# Substitutions in a minibinder against a DUF177 domain-containing protein

The target was a bacterial DUF177 domain-containing protein.

Target sequence: MLKIAFTKITTKEQYCELAYEGLILKGNLKRKSDNIVLFKANLNGILAHKCDSCGDDININVNENLELILSDGAFKDELGELSDAVEFFDGFIDLSELANSEIQSFKSDYFYCKNCKNNKGE

Starting minibinder sequence: NIFKELMAALSELQALMVKMNGVKDPEIKAQAMEIQRKIRILKRKIKKGVSEKEAKKILKELEELIIELKKLVKKLEKKEKKEKKNN

Predicted complex (target, then binder):
Amino acid sequence: MLKIAFTKITTKEQYCELAYEGLILKGNLKRKSDNIVLFKANLNGILAHKCDSCGDDININVNENLELILSDGAFKDELGELSDAVEFFDGFIDLSELANSEIQSFKSDYFYCKNCKNNKGE
Amino acid sequence: NIFKELMAALSELQALMVKMNGVKDPEIKAQAMEIQRKIRILKRKIKKGVSEKEAKKILKELEELIIELKKLVKKLEKKEKKEKKNN
């Protein structure tokens, strides 16, 4: 598990990488302001899941580019911008939490096996 | 306007989350991160665009999260008071 103190992040890009549940999260951290770090990353790998129609086991290919605002403490979003920010409350960036959060967000959509996809896609 | 209600709920959650700044308790921290994760999923759905029916469902979910986060804030305040007594 990799935690990085917000105080250690500078305005220079810092590479990080984490293997999590069969996926690889890798990218660069760069300080944007006193409380804000920008994380530009890729989440890649194969995610085990169940077909949302029939329940059969399936594998989902994940290759997602991410741009996350990492906030040292509560993030004040401006006027309905719905910013994609992750708040950390203890002064550390938790890369495992970032990976887990993205996986859970990804799983909130529906995925179907080839048989069910042919019936649903119409 | 359902969008205004959604933004008001998100604003209330943001204000409650401010109280989590500096939390050290591992259980409270984990619960705050879980609540935040659920909020982020709902925000992404709103940003993609939702029907009025979907927006009302999301609003109900946000209202439930407000209740959960208020309980968590009370738990944090109780623990901070206890720690104050011991110091």

All structures and binding outcomes described here were computed predictions, and none was measured in an experiment.

## Step 1: Glutamine 31 to glutamate, alanine 32 to leucine

Both positions lay in the binder's second helix, where Gln31 had no stable contact with the target and Ala32 rested against target Phe89. The variant was predicted to bind about as well as the starting design, which remained the parent.

Leu32 also met Phe89, but binder Met17 and Met20 lost touch with that ring, and Glu31 found no partner. The larger side chain may simply have traded one hydrophobic contact for others.

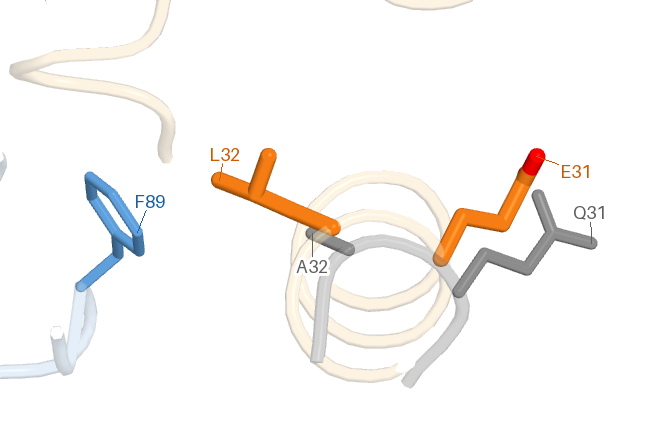
Alanine 32 to leucine and glutamine 31 to glutamate, shown with target Phe89, with old side chains gray, new ones orange and target residues blue. Throughout, dashed lines are the polar contacts of just the one model drawn; some don't hold up in repeat predictions, and the text doesn't count them.

## Step 2: Glutamine 36 to asparagine, lysine 43 to asparagine

In the second helix, Gln36 lay against target Val86 and Glu87 and hydrogen-bonded to the Glu87 backbone. Binder Lys43 touched target Leu82, formed a salt bridge with Asp77 and bonded to the Ser83 backbone. For predicted binding, the pair was very harmful, and it was dropped.

No reliable binding arrangement emerged. Asparagine is shorter than either original residue and may have been unable to reach the target's backbone.

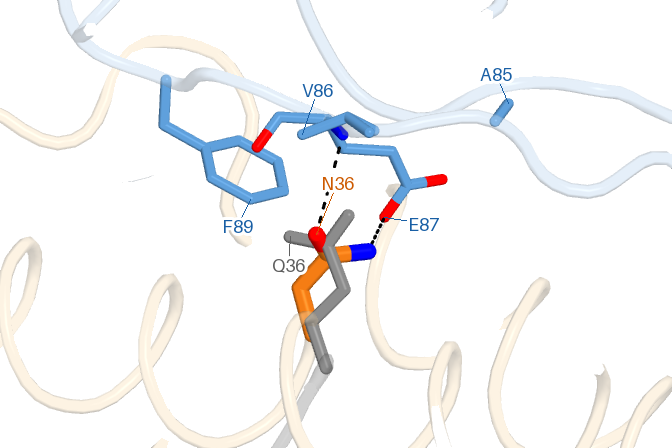
Glutamine 36 to asparagine, shown with target Ala85, Val86, Glu87 and Phe89.

## Step 3: Glutamine 36 to proline, arginine 37 to serine, isoleucine 46 to phenylalanine

Next to the backbone-bonding Gln36, binder Arg37 formed a salt bridge with target Glu97 and lay along Ser101 and Gln104. Further down the helix, Ile46 touched target Leu82. When these substitutions entered the parent, predicted binding was greatly weakened, and none was kept.

The complex could not be modelled with confidence. Proline lacks the amide hydrogen a helix relies on, so distortion was plausible, though the other substitutions may also have contributed.

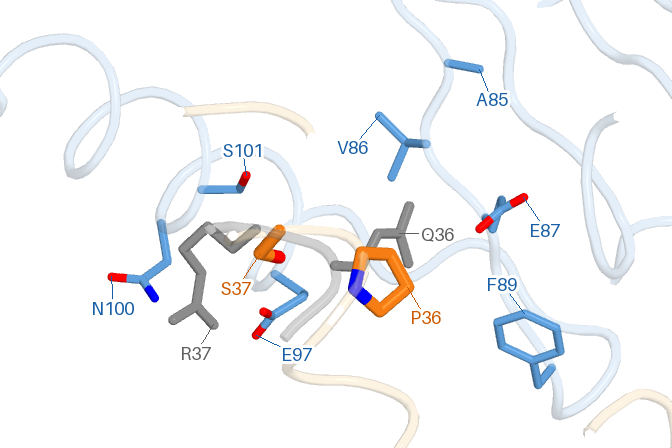
Glutamine 36 to proline and arginine 37 to serine, shown with target residues including Val86, Glu87, Glu97 and Ser101.

## Step 4: Valine 18 to methionine, glycine 22 to tyrosine, lysine 47 to phenylalanine

Val18, in the binder's first helix, touched target Ala74, and Gly22, in the following loop, shared a backbone hydrogen bond with target Phe89. Binder Lys47 leaned on target Leu82. The prediction was that binding would weaken if all three were replaced, so the parent stayed.

The binder sat differently, with Phe47 against target Ser101, Gln104, Ser105 and Ser108, while its Met18 and Tyr22 made no lasting contact. Losing glycine's flexibility, or gaining an exposed aromatic ring, might have encouraged the move.

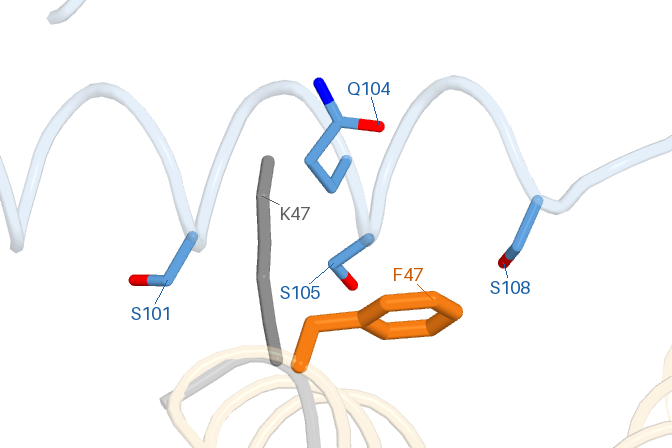
Lysine 47 to phenylalanine beside target Ser101, Gln104, Ser105 and Ser108, with the old binder superimposed on the new pose.

## Step 5: Arginine 44 to lysine, lysine 57 to glutamate

Binder Arg44, in the second helix, formed salt bridges with target Asp84 and Glu102 and a hydrogen bond with Ser105. Lys57, in the binder's third helix, had no regular target partner. Together the substitutions favored predicted binding, and the variant became the parent.

Lys44 kept arginine's partners, and Glu57 gained none. Binder Arg40 lost a bond to the target's Ala85 backbone, and binder Lys43 lost its salt bridge, so the contacts did not explain the gain.

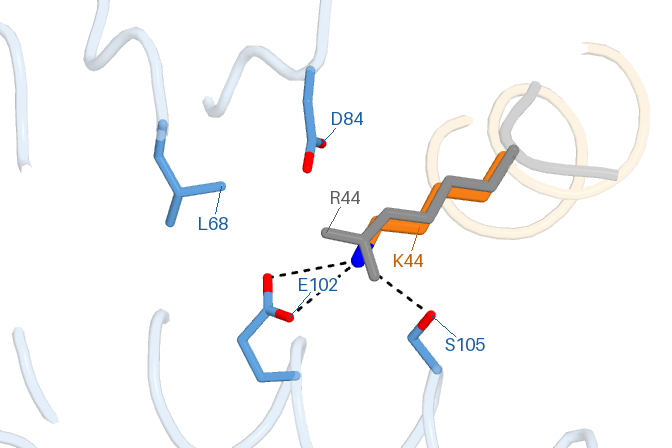
Arginine 44 to lysine, shown with target Leu68, Asp84, Glu102 and Ser105.

## Step 6: Leucine 10 to alanine, asparagine 21 to aspartate

Leu10, in the binder's first helix, only grazed target Leu82. Asn21, in its loop, touched target Gly73 and hydrogen-bonded to the Ala74 backbone. This variant was predicted to bind far worse and was discarded.

Its placement on the target was too uncertain to interpret. Aspartate's side chain cannot donate a hydrogen bond as asparagine's can, and trimming Leu10 may have loosened the binder's own packing.

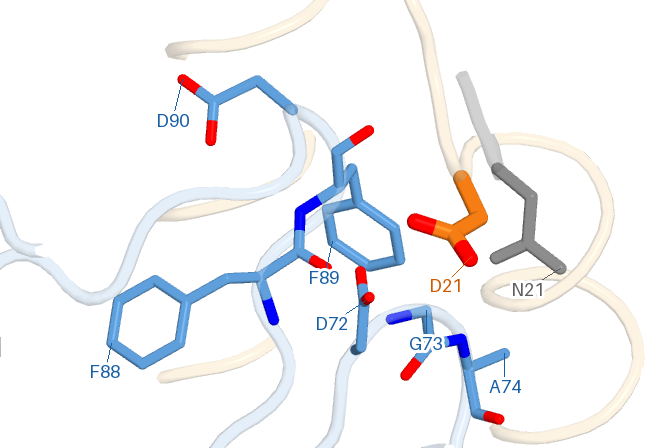
Asparagine 21 to aspartate near target Asp72, Gly73, Ala74 and Asp90, with the variant superimposed on the parent's pose.

## Step 7: Glutamine 14 to phenylalanine, lysine 43 to histidine

Gln14, in the binder's first helix, lay against target Lys76, while binder Lys43 still met target Leu82 and the Ser83 backbone. For modelled binding, the substitutions were severely detrimental, and the parent was retained.

No trustworthy complex was obtained. Rigid rings may have fitted poorly where flexible polar side chains had followed the target's loop.

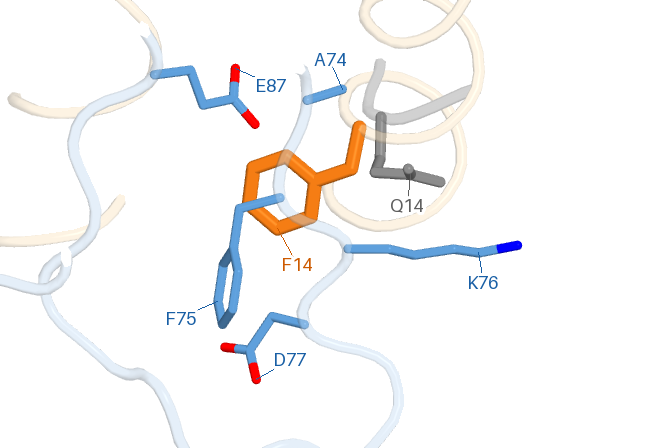
Glutamine 14 to phenylalanine, shown with target Ala74, Phe75, Lys76, Asp77 and Glu87.

## Step 8: Alanine 32 to tyrosine, lysine 44 to arginine

Binder Ala32 touched target Phe89, and binder Lys44 engaged target Asp84, Glu102 and Ser105. When both were replaced, predicted binding fell sharply, so neither substitution was carried forward.

Tyr32 met target Phe89 and hydrogen-bonded to Glu87, while Arg44 kept the salt bridges but not the Ser105 bond. Binder Met17, Val18 and Met20 lost their packing, perhaps because tyrosine crowded that end of the interface. Restoring arginine may also have undone the earlier gain.

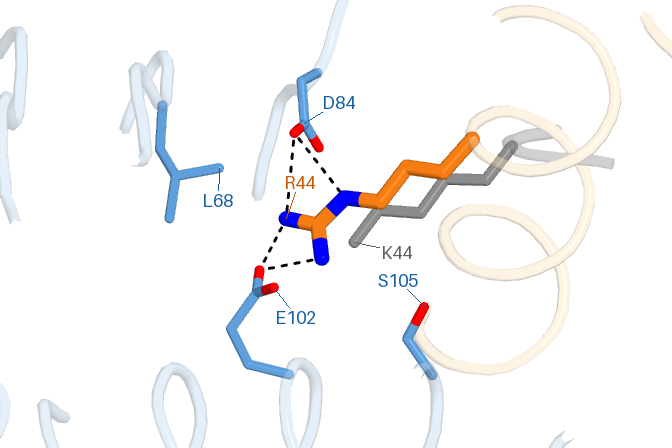
Lysine 44 to arginine, shown with target Leu68, Asp84, Glu102 and Ser105.

## Step 9: Asparagine 21 to lysine, glutamine 36 to phenylalanine, lysine 44 to arginine

Binder Asn21 and Gln36 bonded to the target backbone at Ala74 and Glu87, respectively, and binder Lys44 paired with target Asp84 and Glu102. Binding was expected to weaken greatly if these substitutions were made, and they were set aside.

Arg44 preserved the salt bridges, but Lys21 merely brushed target Phe89, and Phe36 lay on that ring. Both backbone hydrogen bonds were gone, a likely cost that aromatic contact did not appear to repay.

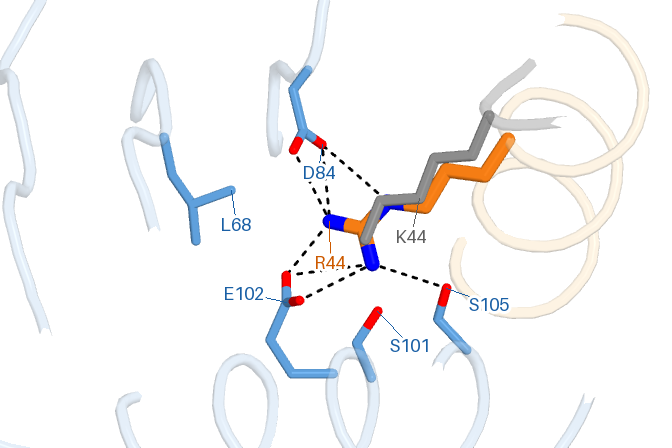
Lysine 44 to arginine, shown with target Leu68, Asp84, Ser101, Glu102 and Ser105.

## Step 10: Phenylalanine 3 to arginine, lysine 29 to isoleucine

Phe3, in the binder's first helix, had no persistent target contact. Lys29, early in its second helix, formed a salt bridge with target Asp90 but also sat near the positive target Lys3. The substitutions jointly favored computed binding, giving a new parent.

Ile29 and binder Val23 now lay against target Phe89, and Arg3 lightly touched target Leu82, although binder Gly22 lost its backbone bond. Exchanging charge repulsion for hydrophobic contact may have helped, but neither substitution was tested alone.

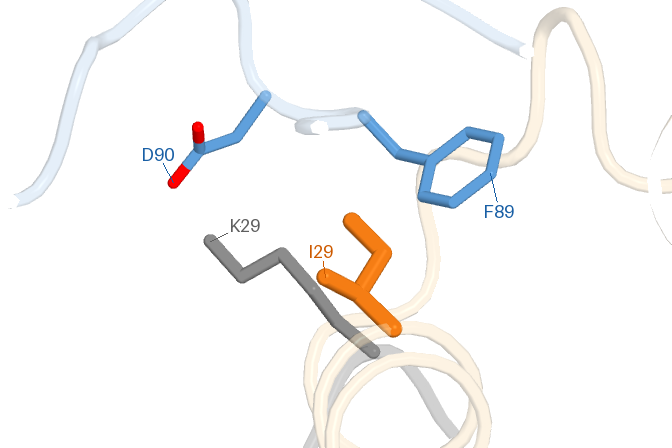
Lysine 29 to isoleucine, shown with target Phe89 and Asp90.

## Step 11: Glutamine 36 to histidine, arginine 37 to asparagine

Binder Gln36 held the target strand at Val86 and Glu87, and binder Arg37 paired with target Glu97. The variant was predicted to bind worse than the parent and was not kept.

His36 hydrogen-bonded to the target's Ala85 and Glu87 backbones and the Glu87 side chain, whereas Asn37 scarcely reached target Ser101. Losing arginine's salt bridge and packing probably outweighed the added bonds.

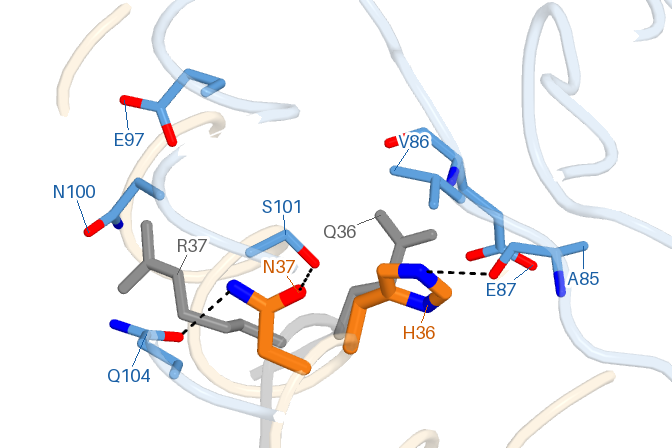
Glutamine 36 to histidine and arginine 37 to asparagine, shown with target residues including Ala85, Glu87, Glu97 and Ser101.

## Step 12: Alanine 32 to leucine, leucine 76 to lysine, lysine 81 to alanine

In this parent, Ala32 no longer touched the target consistently, nor did Leu76 or Lys81 in the binder's third helix. For predicted binding, the combination was beneficial, and it became the parent.

Leu32 reached target Phe89, which binder Met20 released, and binder Val18 gained contact with target Lys76. Leucine may have filled a gap beside the ring. However, it had brought no gain alongside Glu31 in step 1, and the third-helix substitutions, though still without target contacts, could have acted indirectly.

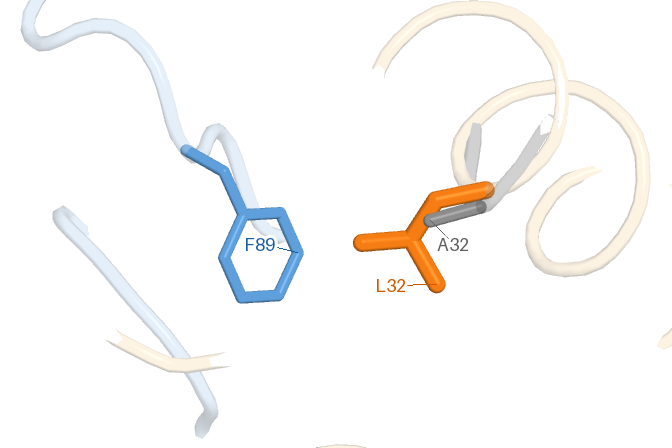
Alanine 32 to leucine, shown with target Phe89.

## Step 13: Lysine 43 to phenylalanine, isoleucine 46 to tryptophan

Binder Lys43 lay on target Leu82 and bonded to the Ser83 backbone, while binder Ile46 just skimmed Leu82. When both became aromatic, modelled binding was much weakened, and the parent stood.

The binder shifted, bringing Phe43 against target Gln104 and Ser105 and leaving Trp46 without a partner. Binder Met7 and Gln14 lost contacts with the target's loop, suggesting that the rings did not fit the original arrangement.

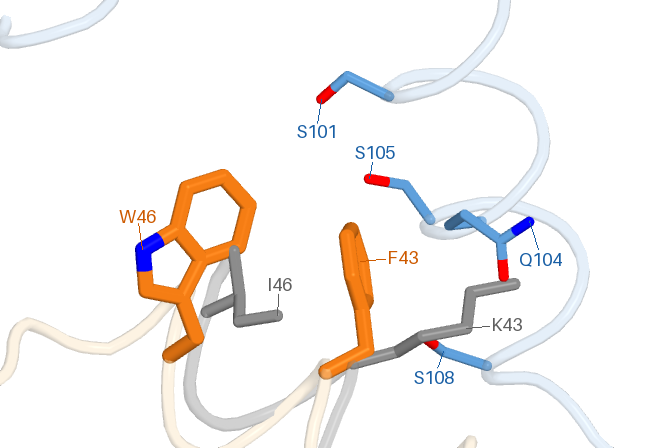
Lysine 43 to phenylalanine and isoleucine 46 to tryptophan, shown with target Ser101, Gln104, Ser105 and Ser108, with the old binder superimposed on the new pose.

## Step 14: Glutamine 14 to methionine, arginine 37 to serine

Binder Gln14 now touched target Lys76 and Asp77 and bonded to the Asp77 backbone, while binder Arg37 paired with target Glu97. If both were replaced, binding was predicted to weaken drastically, so the variant was rejected.

Met14 extended its packing to target Leu79 but lost the hydrogen bond, and Ser37 hardly met target Ser101. The loss of polar anchors at separate sites was the likely cause.

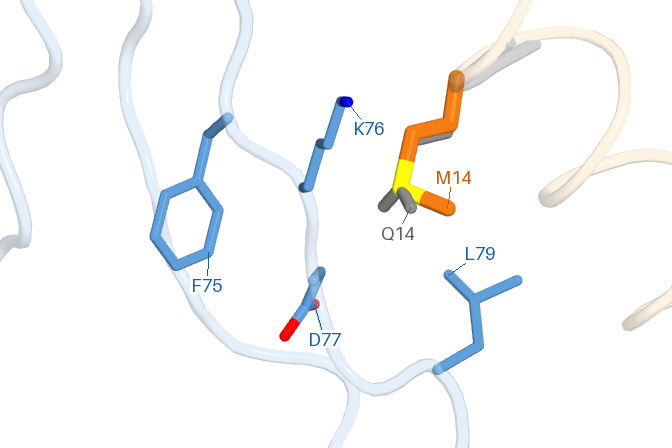
Glutamine 14 to methionine, shown with target Phe75, Lys76, Asp77 and Leu79.

## Step 15: Valine 23 to lysine, arginine 40 to tyrosine

Val23, in the binder's loop, rested on target Phe89. Arg40, midway along its second helix, formed salt bridges with target Asp84 and Glu102, touched Val86 and bonded to Ser101. These interface substitutions disfavored predicted binding and were not adopted.

Tyr40 packed broadly and hydrogen-bonded to target Glu102, but Lys23 made no stable contact, and binder Gln36 lost its backbone bond. A neutral ring probably suited this acidic patch less well than arginine.

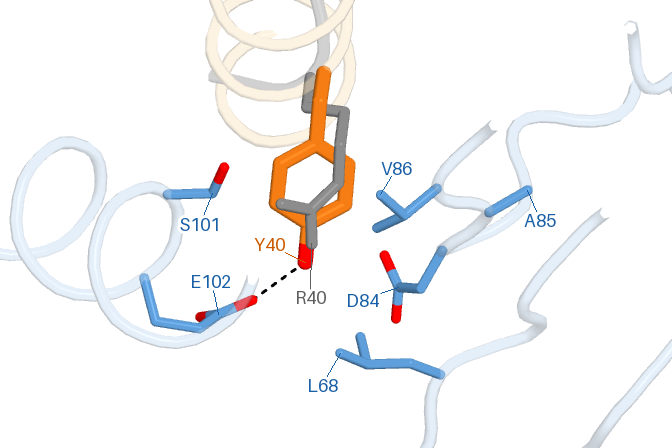
Arginine 40 to tyrosine, shown with target residues including Asp84, Val86, Ser101 and Glu102.

## Step 16: Asparagine 21 to phenylalanine, methionine 33 to lysine

Binder Asn21 bonded to the target's Ala74 backbone, and Met33, in the binder's second helix, lay against target Phe88 and Glu97. The variant was predicted to bind far worse, leaving the parent unchanged.

Phe21 touched target Gly73 but made no hydrogen bond. Lys33 gained a salt bridge with target Asp94, yet left Phe88 and approached target Lys3. Charge repulsion, lost hydrophobic contact and the missing bond could each have contributed.

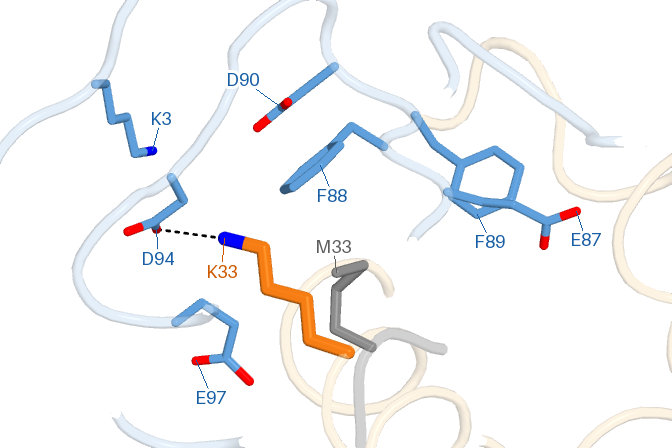
Methionine 33 to lysine, shown with target residues including Lys3, Phe88, Asp94 and Glu97.

## What the predictions favored

The best design came from step 12 and was predicted to bind far better than the start. It carried Arg3, Ile29, Leu32, Lys44, Glu57, Lys76 and Ala81.

Final sequence: NIRKELMAALSELQALMVKMNGVKDPEIIAQLMEIQRKIRILKKKIKKGVSEKEAKEILKELEELIIELKKLVKKKEKKEAKEKKNN

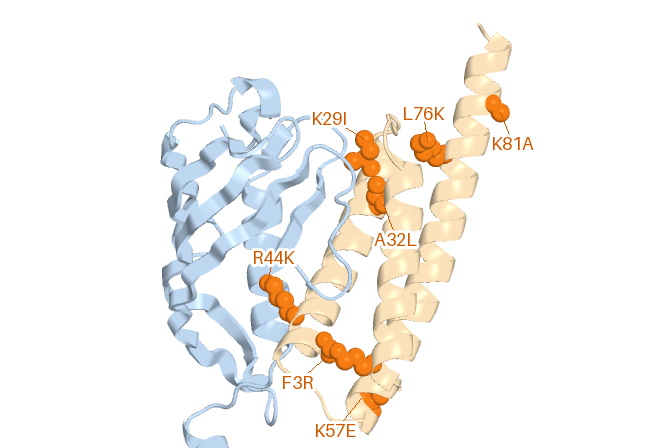
The final complex, with the target pale blue, the binder pale orange and side chains that differ from the start as orange spheres.

Because substitutions always came in groups, preferences at single positions remained inferences. The binder's second helix carried most of the interface. There the predictions favored long, positive side chains: Arg37 facing target Glu97, and Arg40 and Lys44 facing target Asp84 and Glu102. They also favored polar side chains able to reach the target's backbone, as binder Gln14, Asn21, Gln36 and Lys43 did.

Around target Phe88 and Phe89, the favored binder residues were nonaromatic and hydrophobic: Val23, Leu32 and Met33, with Ile29 nearby. Changes to avoid, by these predictions, included shortening binder Arg37, placing positive charge near target Lys3, putting proline in the contact helix, and replacing polar anchors with bulky rings, even where the rings made new contacts.